A lone glutamate, the only charged residue that the target's helices bring to this binding site, gives the surface its most distinctive feature. Around it lie small and greasy helix residues, and beside them runs a strand whose exposed backbone can form hydrogen bonds. The target was a DUF1059 domain-containing protein from Bradyrhizobium, and the binder was a nanobody. All structures and binding outcomes described here were computed; none was measured in a laboratory.

Target sequence: MPSFDVRFIKTVCDDTGHEHRACQAAFKVDAVSLSSAAQLAEADFCRQKGVRDWTIFADSMELRTPPALPSAWGG

Starting nanobody sequence: QVQLQESGGGLVQPGGSLRLSCAASGDIAGIPRVGWYRQSPGKQRELVATISRNGGIIHVYSVKGRFTISRENAKNAWYLQMNSLKPEDTGVYYCHALFEDDSNSWGQGTQVTVSS

Predicted complex (target, then binder):
């Protein structure tokens, strides 16, 4: 079953007004698809934070497929 | 059921930009999540970006910093601003709505082609 890396990100402003992306949580999720991985990660994050709506703690969720094995031929 | 229609696709050079629009036939303010999926030749339809009615964004890492999803409930529409386009972004882009009862609506798709 494929594994996905999932990050919950909040955009915050520093004292000078510049925006920064702060990782609120990171998960590795086994799922059959990106959509399934997103659903599982939402549930895990909500459970971890004790909320029903993860947007209280994060602005976005970022999904990454694990990289394919590097080709021996460089490309 | 709400009907969806995409627009804004086309042919663009690498590094170029396109803005996709999805127009819905009805009120979208109560729809839990709307978004965009894409299908490349020979691949399954995959998630690109979605946005909830509360503003929560889900996106794939490969479009980080290049694509921006937005939702305009007053116009019953949502958008995908695609910048810094790459050949691997080529595919048919579908707008999508997920309803409270877990049913789905899909548009018919708009072709995006990124080639030198």
């Amino acid at each position: 079953m494929p594994s996905f890396d999932v990050r919950f990100i909040k955009t915050v402003c520093d004292d000078t007004g510049h925006e920064h992306r702060a990782c609120q949580a990171a998960f590795k999720v086994d799922a059959v698809s990106l959509s399934s991985a997103a659903q599982l990660a939402e549930a895990d994050f909500c459970r971890q934070k004790g909320v029903r709506d993860w947007t209280i703690f994060a602005d976005s969720m970022e999904l990454r497929t694990p990289p394919a094995l590097p080709s021996a031929w460089g490309g | 059921q709400v009907q969806l229609q995409e627009s804004g696709g086309g042919l663009v050079q690498p590094g170029g930009s396109l803005r996709l629009s999805c127009a819905a036939s009805g009120d979208i303010a109560g729809i839990p999540r709307v978004g965009w999926y894409r299908q490349s030749p020979g691949k399954q339809r995959e998630l690109v970006a979605t946005i909830s009615r509360n503003g929560g964004i889900i996106h794939v890492y490969s479009v980080k910093g290049r694509f921006t999803i937005s939702r305009e409930n007053a116009k019953n529409a949502w958008y995908l601003q695609m910048n810094s386009l790459k050949p691997e972004d080529t595919g048919v882009y579908y707008c999508h709505a997920l309803f409270e009862d877990d049913s789905n609506s899909w548009g018919q798709g708009t072709q995006v082609t990124v080639s030198s």

Residue numbers count straight along each chain and do not follow an antibody numbering scheme. The glutamate is the target's E42. In the starting model, the binder's R33, in CDR1, formed a salt bridge with it. CDR2 lay along the target strand: the backbones of I57 and H59 hydrogen-bonded to the backbones of target residues D59, M61 and L63. The side chain of I57 packed on target S60, that of I58 on target A38, M61 and L63, and that of H59 hydrogen-bonded to target E62. Framework residues completed the contact. Y37 hydrogen-bonded to target S35, L47 and V60 packed on target L34, and Y61 extended the backbone pairing to L63. K64 packed on target E62 but sat near target R21, a like charge. This was the first working design.

The first variant carried two CDR2 mutations, I57R and I58N, and was predicted to lose a great deal of affinity for the target. I57 had packed on target S60 and I58 on target A38, M61 and L63; neither replacement could be placed with confidence. Polar asparagine was probably a poor match for the nonpolar surface that I58 had covered, though the pair cannot show which mutation did the harm. The working design was unchanged.

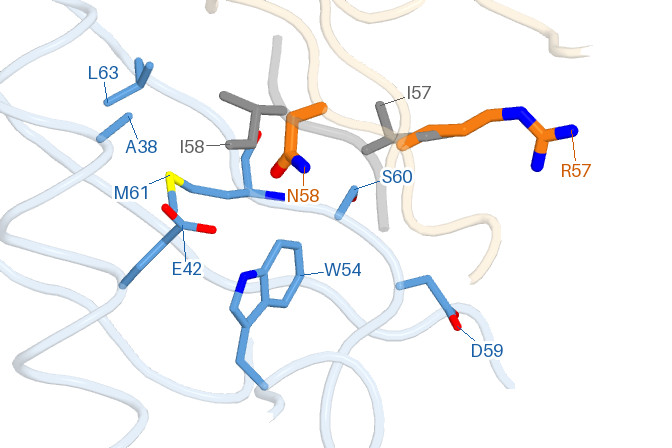
Close-up of I57R and I58N laid onto the earlier design's pose, with the old side chains in gray, the new ones in orange and target residues A38, E42, W54, D59, S60, M61 and L63 in blue. In every panel, a dashed line is a polar contact in that particular model; the text counts only contacts that most of the models share.

I57L and H59Y, made together in CDR2, probably impaired binding severely, according to the model. H59 had used its side chain to hydrogen-bond to target E62, while its backbone paired with M61 and L63. The model gave no reliable placement for either new residue. Tyrosine is larger than histidine and may have fitted poorly beside E62, but the contribution of I57L could not be separated. The starting design remained in place.

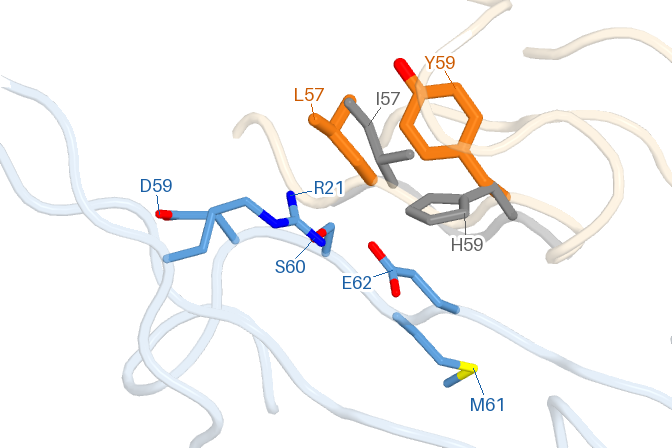
Close-up of I57L and H59Y, with target residues R21, D59, S60, M61 and E62.

The mutant N54K, a single change in CDR2, was classified by prediction as affinity-reducing, by a plain margin. N54 had made only slight contact with target D53 and T55. A lysine near the acidic D53 might have been expected to help, yet its position was uncertain in the model and the contacts do not explain the loss. Asparagine stayed at 54.

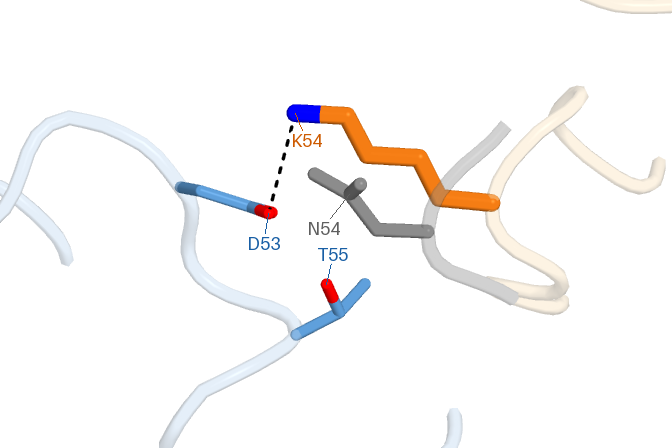
Close-up of N54K, with target residues D53 and T55.

For R33K in CDR1 and H59I in CDR2, predicted binding went up plainly. K33 kept the salt bridge with target E42. I59 kept the backbone hydrogen bonds to M61 and L63 but gave up the histidine's side-chain contacts with E62, and packing by I57 on S60 and by I58 on L63 also disappeared. The gain therefore came despite fewer contacts, which do not explain it. Nonpolar isoleucine may simply have suited the neighborhood of M61 better than histidine. Both mutations were carried forward.

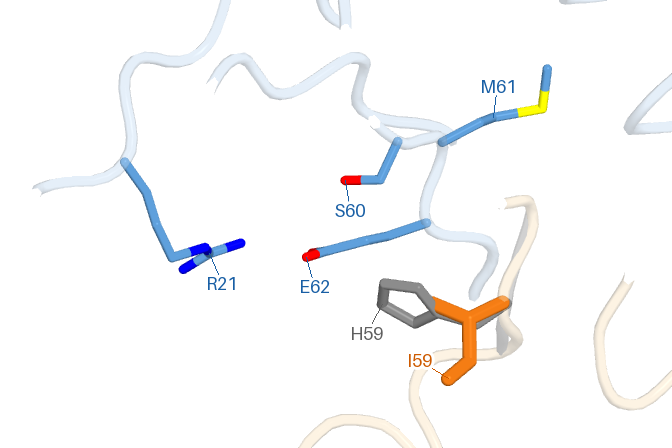
Close-up of H59I, with target residues R21, S60, M61 and E62.

With A29S in CDR1 and I57L in CDR2, the binder appeared, in the model, to bind the target more tightly, again by a plain margin. Residue 29 had no steady target contact before or after. L57 kept the backbone pairing with target D59 and M61, and its side chain packed on S60. Leucine and isoleucine are equally greasy and differ only in branching, so a better fit against S60 is a reasonable inference, though A29S was not tested apart. Both mutations joined the working design.

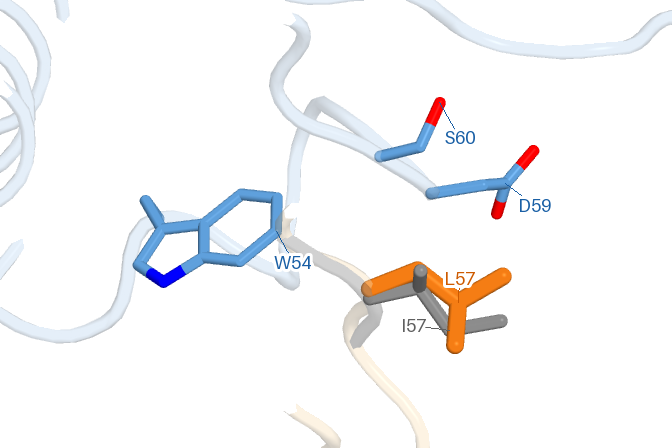
Close-up of I57L, with target residues W54, D59 and S60.

With S52R and I59K, both in CDR2, the binder was predicted to hold the target less firmly, by a plain margin. S52 had only grazed target T55, whereas R52 formed salt bridges with E42 and D53 and packed on W54. K59 preserved the backbone hydrogen bonds but lost the packing of I59 on E62. Nearby, N54 gained contacts with T55 and I58 lost its packing on A38. More charged contacts did not bring a better prediction; perhaps R52 and K33, both positive, crowded each other around E42. Neither mutation was kept.

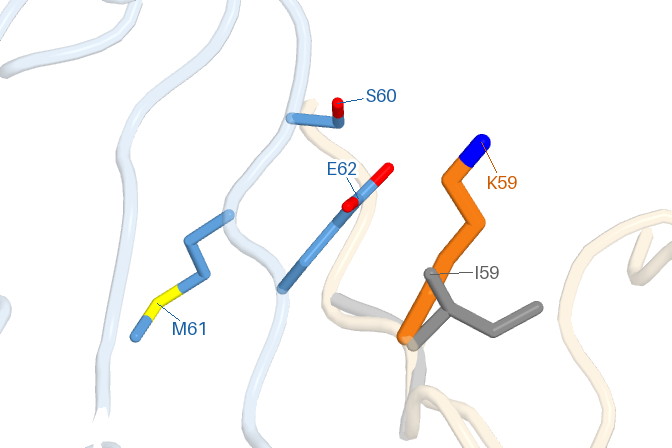
Close-up of I59K, with target residues S60, M61 and E62.

The variant with K33R and I59T was predicted to lose much of its affinity for the target. K33 had bridged to target E42, and I59 had packed on E62 while its backbone paired with M61 and L63. Neither new residue was confidently positioned. Arginine carries the same charge as lysine, so charge alone does not account for the drop; threonine, smaller and more polar than isoleucine, may have covered the surface less well. K33 and I59 were retained.

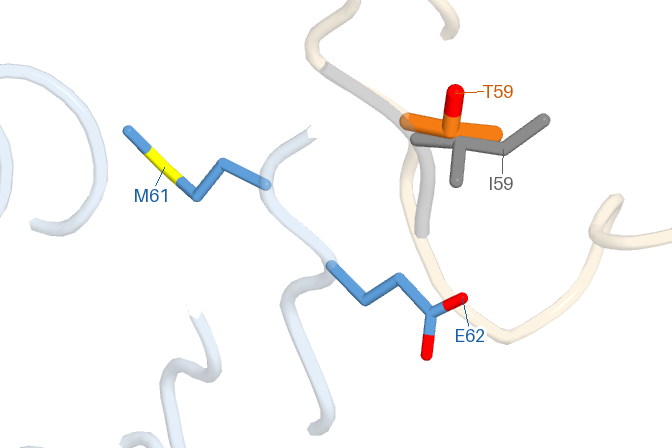
Close-up of I59T, with target residues M61 and E62.

N54F and G56F, two aromatic replacements in CDR2, probably impaired binding severely, by the model's estimate. In the working design N54 hydrogen-bonded to target D53, and G56 lay lightly against W54, T55 and D59. The placement of both phenylalanines was unreliable. A phenylalanine side chain cannot form the hydrogen bond that asparagine made, which offers one likely reason, but the two mutations were not separated here. The working design stood.

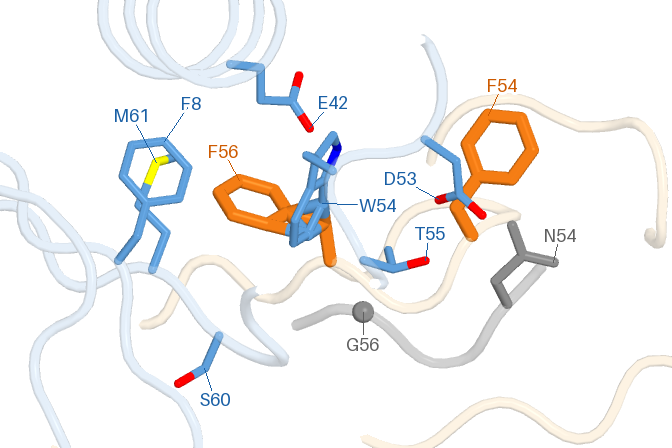
Close-up of N54F and G56F, with target residues F8, E42, D53, W54, T55, S60 and M61.

The mutant S52T, a lone change in CDR2, was classified by prediction as affinity-enhancing, by a plain margin. S52 had brushed target T55; T52 made similarly light contact with both T55 and W54. Meanwhile I58 packed on W54 and no longer on A38. Threonine is serine with one more methyl group, and that small nonpolar addition may have suited the side of W54. Because the mutation was made alone, the gain can be assigned to it. T52 was carried forward.

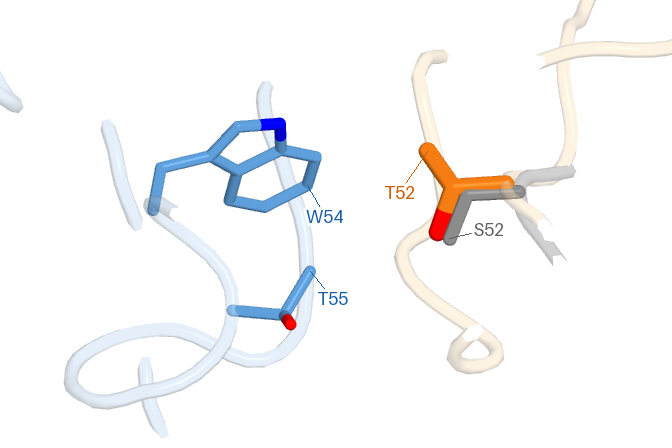
Close-up of S52T, with target residues W54 and T55.

For I58V and I59H, neighbors in CDR2, predicted binding went down sharply. V58 still packed on target W54 and M61 and added L63. H59 kept the backbone hydrogen bonds to M61 and L63 and the packing on E62. The listed contacts thus do not explain the loss. Histidine is more polar than isoleucine and may have suited this place less well, but valine's part is unresolved. Both isoleucines stayed.

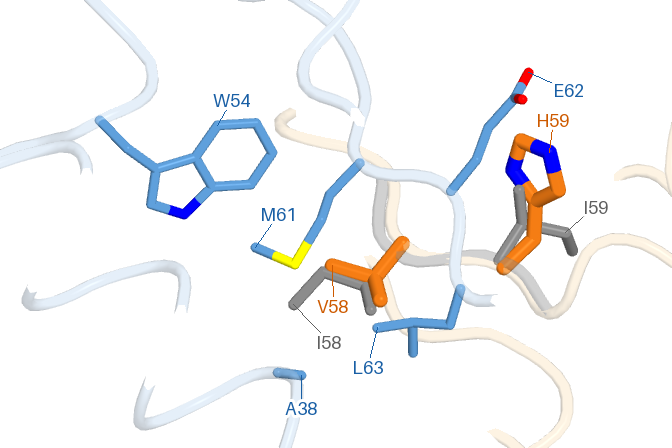
Close-up of I58V and I59H, with target residues A38, W54, M61, E62 and L63.

With N54D and G56R in CDR2, the binder appeared, in the model, to bind the target far less tightly. N54 had hydrogen-bonded to target D53, and G56 had rested lightly near W54, T55 and D59. No dependable position emerged for either replacement. Aspartate at 54 would put a negative charge near the negative D53, and repulsion is a plausible part of the cost. The working design was unchanged.

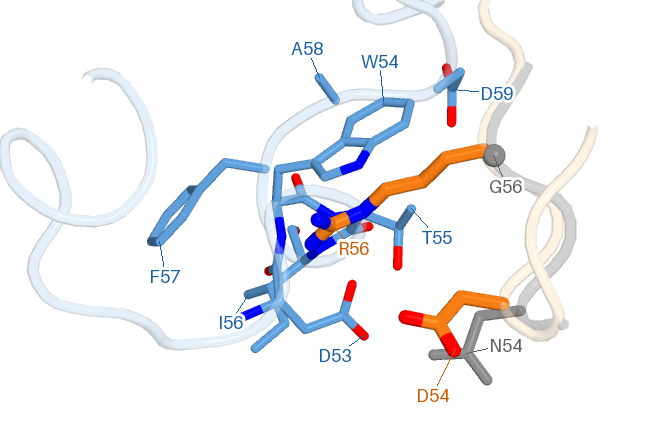
Close-up of N54D and G56R laid onto the earlier design's pose, with target residues D53, W54, T55, I56, F57, A58 and D59.

With N54R and L57F, also in CDR2, the binder was predicted to hold the target much less firmly. R54 replaced the asparagine's hydrogen bond to target D53 with a salt bridge, and added a hydrogen bond to T55. F57 kept the backbone pairing with D59 and M61 and the packing on S60. On paper these contacts looked at least as good as the old ones, so they do not explain the result; the greater bulk of phenylalanine may have been costly. N54 and L57 were kept.

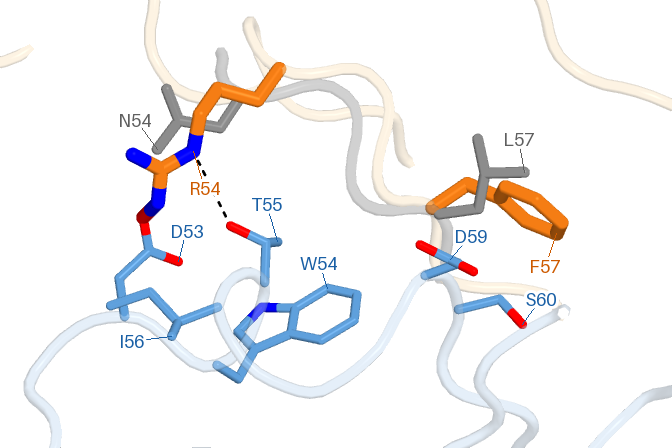
Close-up of N54R and L57F, with target residues D53, W54, T55, I56, D59 and S60.

The variant with K33R in CDR1 and G56R in CDR2 was predicted to lose much of its affinity for the target. R33 maintained the salt bridge with target E42. R56 packed on W54, T55 and D59, hydrogen-bonded through its side chain to the backbone of T55, and formed a salt bridge with D59. N54, however, exchanged its hydrogen bond to D53 for one to T55. The added contacts did not pay off in the prediction, perhaps because a large side chain was forced in where glycine had none. Neither mutation was adopted.

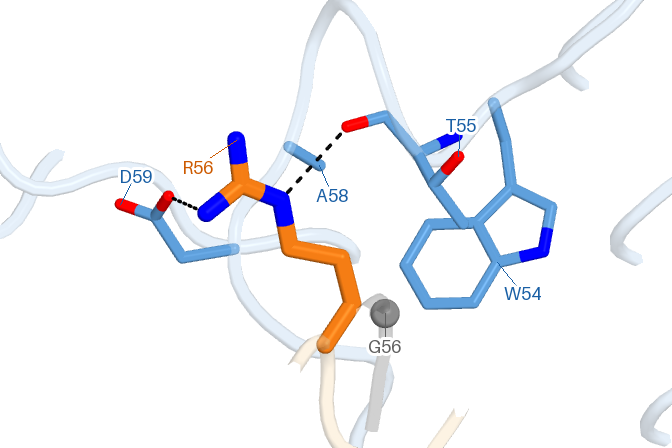
Close-up of G56R, with target residues W54, T55, A58 and D59.

G56Q and I58M, both in CDR2, probably impaired binding severely, in the model's judgment. I58 had packed on target W54 and M61, and G56 had lain close to W54, T55 and D59. The new side chains could not be located with confidence. Methionine is nonpolar like isoleucine, so polarity does not condemn it; glutamine's added bulk at 56 is a likelier problem, though unproven by this pair. G56 and I58 remained.

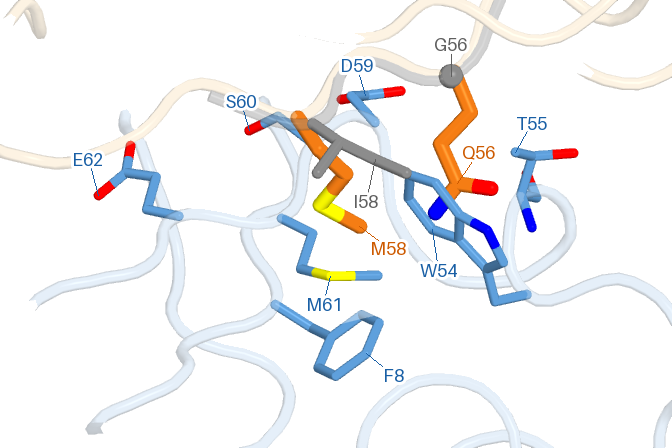
Close-up of G56Q and I58M laid onto the earlier design's pose, with target residues F8, W54, T55, D59, S60, M61 and E62.

The mutant G55V plus I59K, in CDR2, was classified by prediction as strongly affinity-reducing. G55 had made only passing contact with target D59, while I59 had packed on E62 and paired through its backbone with M61 and L63. Both new residues were poorly defined in the model. Lysine's charge may have been less suitable than isoleucine's greasy side chain beside M61, but the effect of valine was not isolated. The working design persisted.

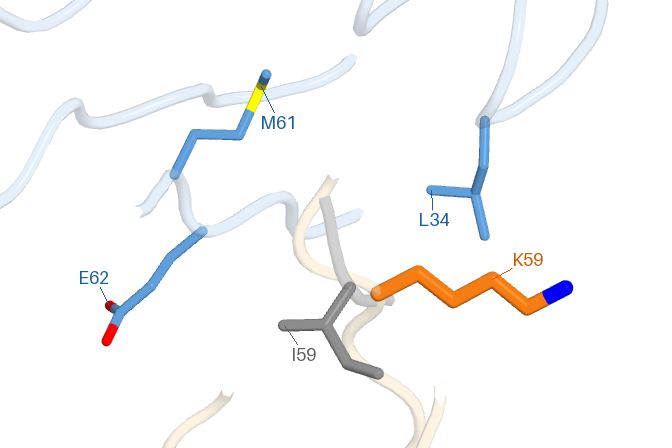
Close-up of I59K, with target residues L34, M61 and E62.

For L57H and I59W in CDR2, predicted binding went down sharply. H57 reproduced the contacts of L57: backbone hydrogen bonds to target D59 and M61, and packing on S60. W59 kept the backbone pairing with M61 and L63 but lost the packing on E62. Tryptophan may have been too large to settle there as isoleucine had. Neither mutation was retained.

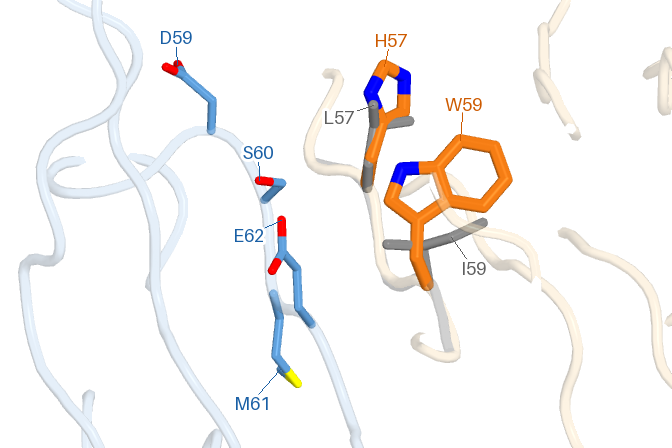
Close-up of L57H and I59W, with target residues D59, S60, M61 and E62.

With G56F, made alone in CDR2, the binder appeared, in the model, to bind the target far less tightly. Glycine had sat lightly against target W54, T55 and D59, and the phenylalanine had no trustworthy placement. Here the loss belongs to the one mutation. The likely reason is size: a bulky ring replaced a residue with no side chain. G56 was kept.

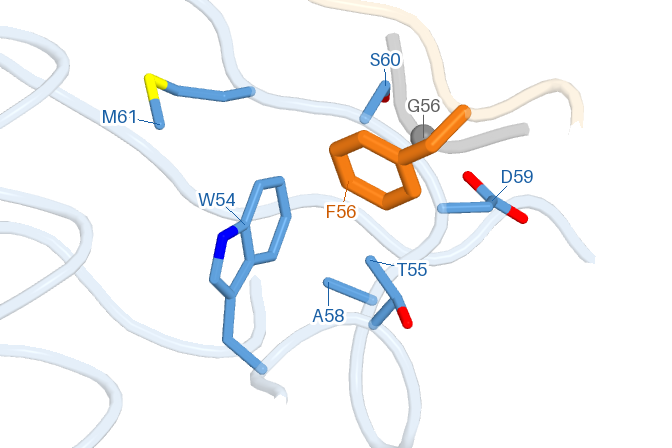
Close-up of G56F, with target residues W54, T55, A58, D59, S60 and M61.

The best design overall was therefore the one completed by S52T. It differed from the start by A29S, R33K, S52T, I57L and H59I, and was predicted to bind far better than the starting nanobody, with moderate confidence in its modelled interface.

Final nanobody sequence: QVQLQESGGGLVQPGGSLRLSCAASGDISGIPKVGWYRQSPGKQRELVATITRNGGLIIVYSVKGRFTISRENAKNAWYLQMNSLKPEDTGVYYCHALFEDDSNSWGQGTQVTVSS

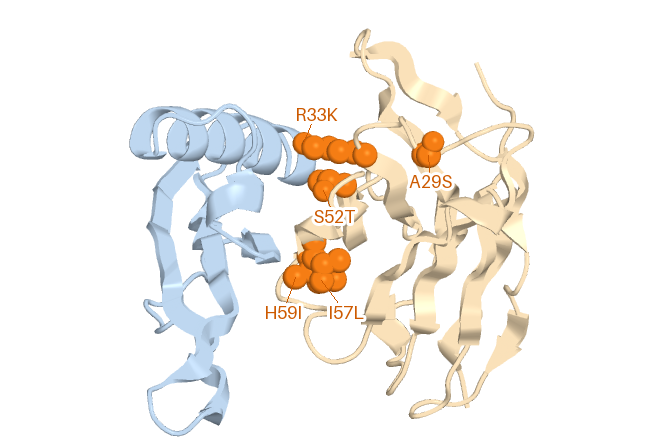
The whole final complex, with the target in pale blue, the binder in pale orange and the side chains that differ from the start shown as orange spheres.

What this target wanted, as far as the predictions show, was a positive charge for E42 and a compact, mostly nonpolar CDR2 along the strand from D59 to L63. At binder position 33, both lysine and arginine could bridge to E42. The predictions favored designs with lysine, but every exchange there came with another mutation, so the preference is tentative.

At 57, 58 and 59, they favored leucine, isoleucine and isoleucine. Polar, charged or aromatic replacements at these positions all appeared in losing variants, as did valine and methionine at 58, but always in pairs. The backbone hydrogen bonds often survived in those variants, so backbone pairing alone was not enough.

Position 52 favored a small side chain, and threonine's advantage over serine was shown by itself. Position 54 favored asparagine, which hydrogen-bonded to D53 in the final model. Lysine was predicted to be worse there on its own, and arginine, aspartate and phenylalanine fared badly in company. Position 56 favored glycine: phenylalanine alone was strongly disfavored, and arginine and glutamine failed in pairs. Glycine at 55 is also the cautious choice, though valine was tried only beside another mutation.

The broader lesson is to avoid bulk at the glycine turn and not to chase extra charged contacts for their own sake. Several variants gained salt bridges to D53 or D59 and were still predicted to bind less well.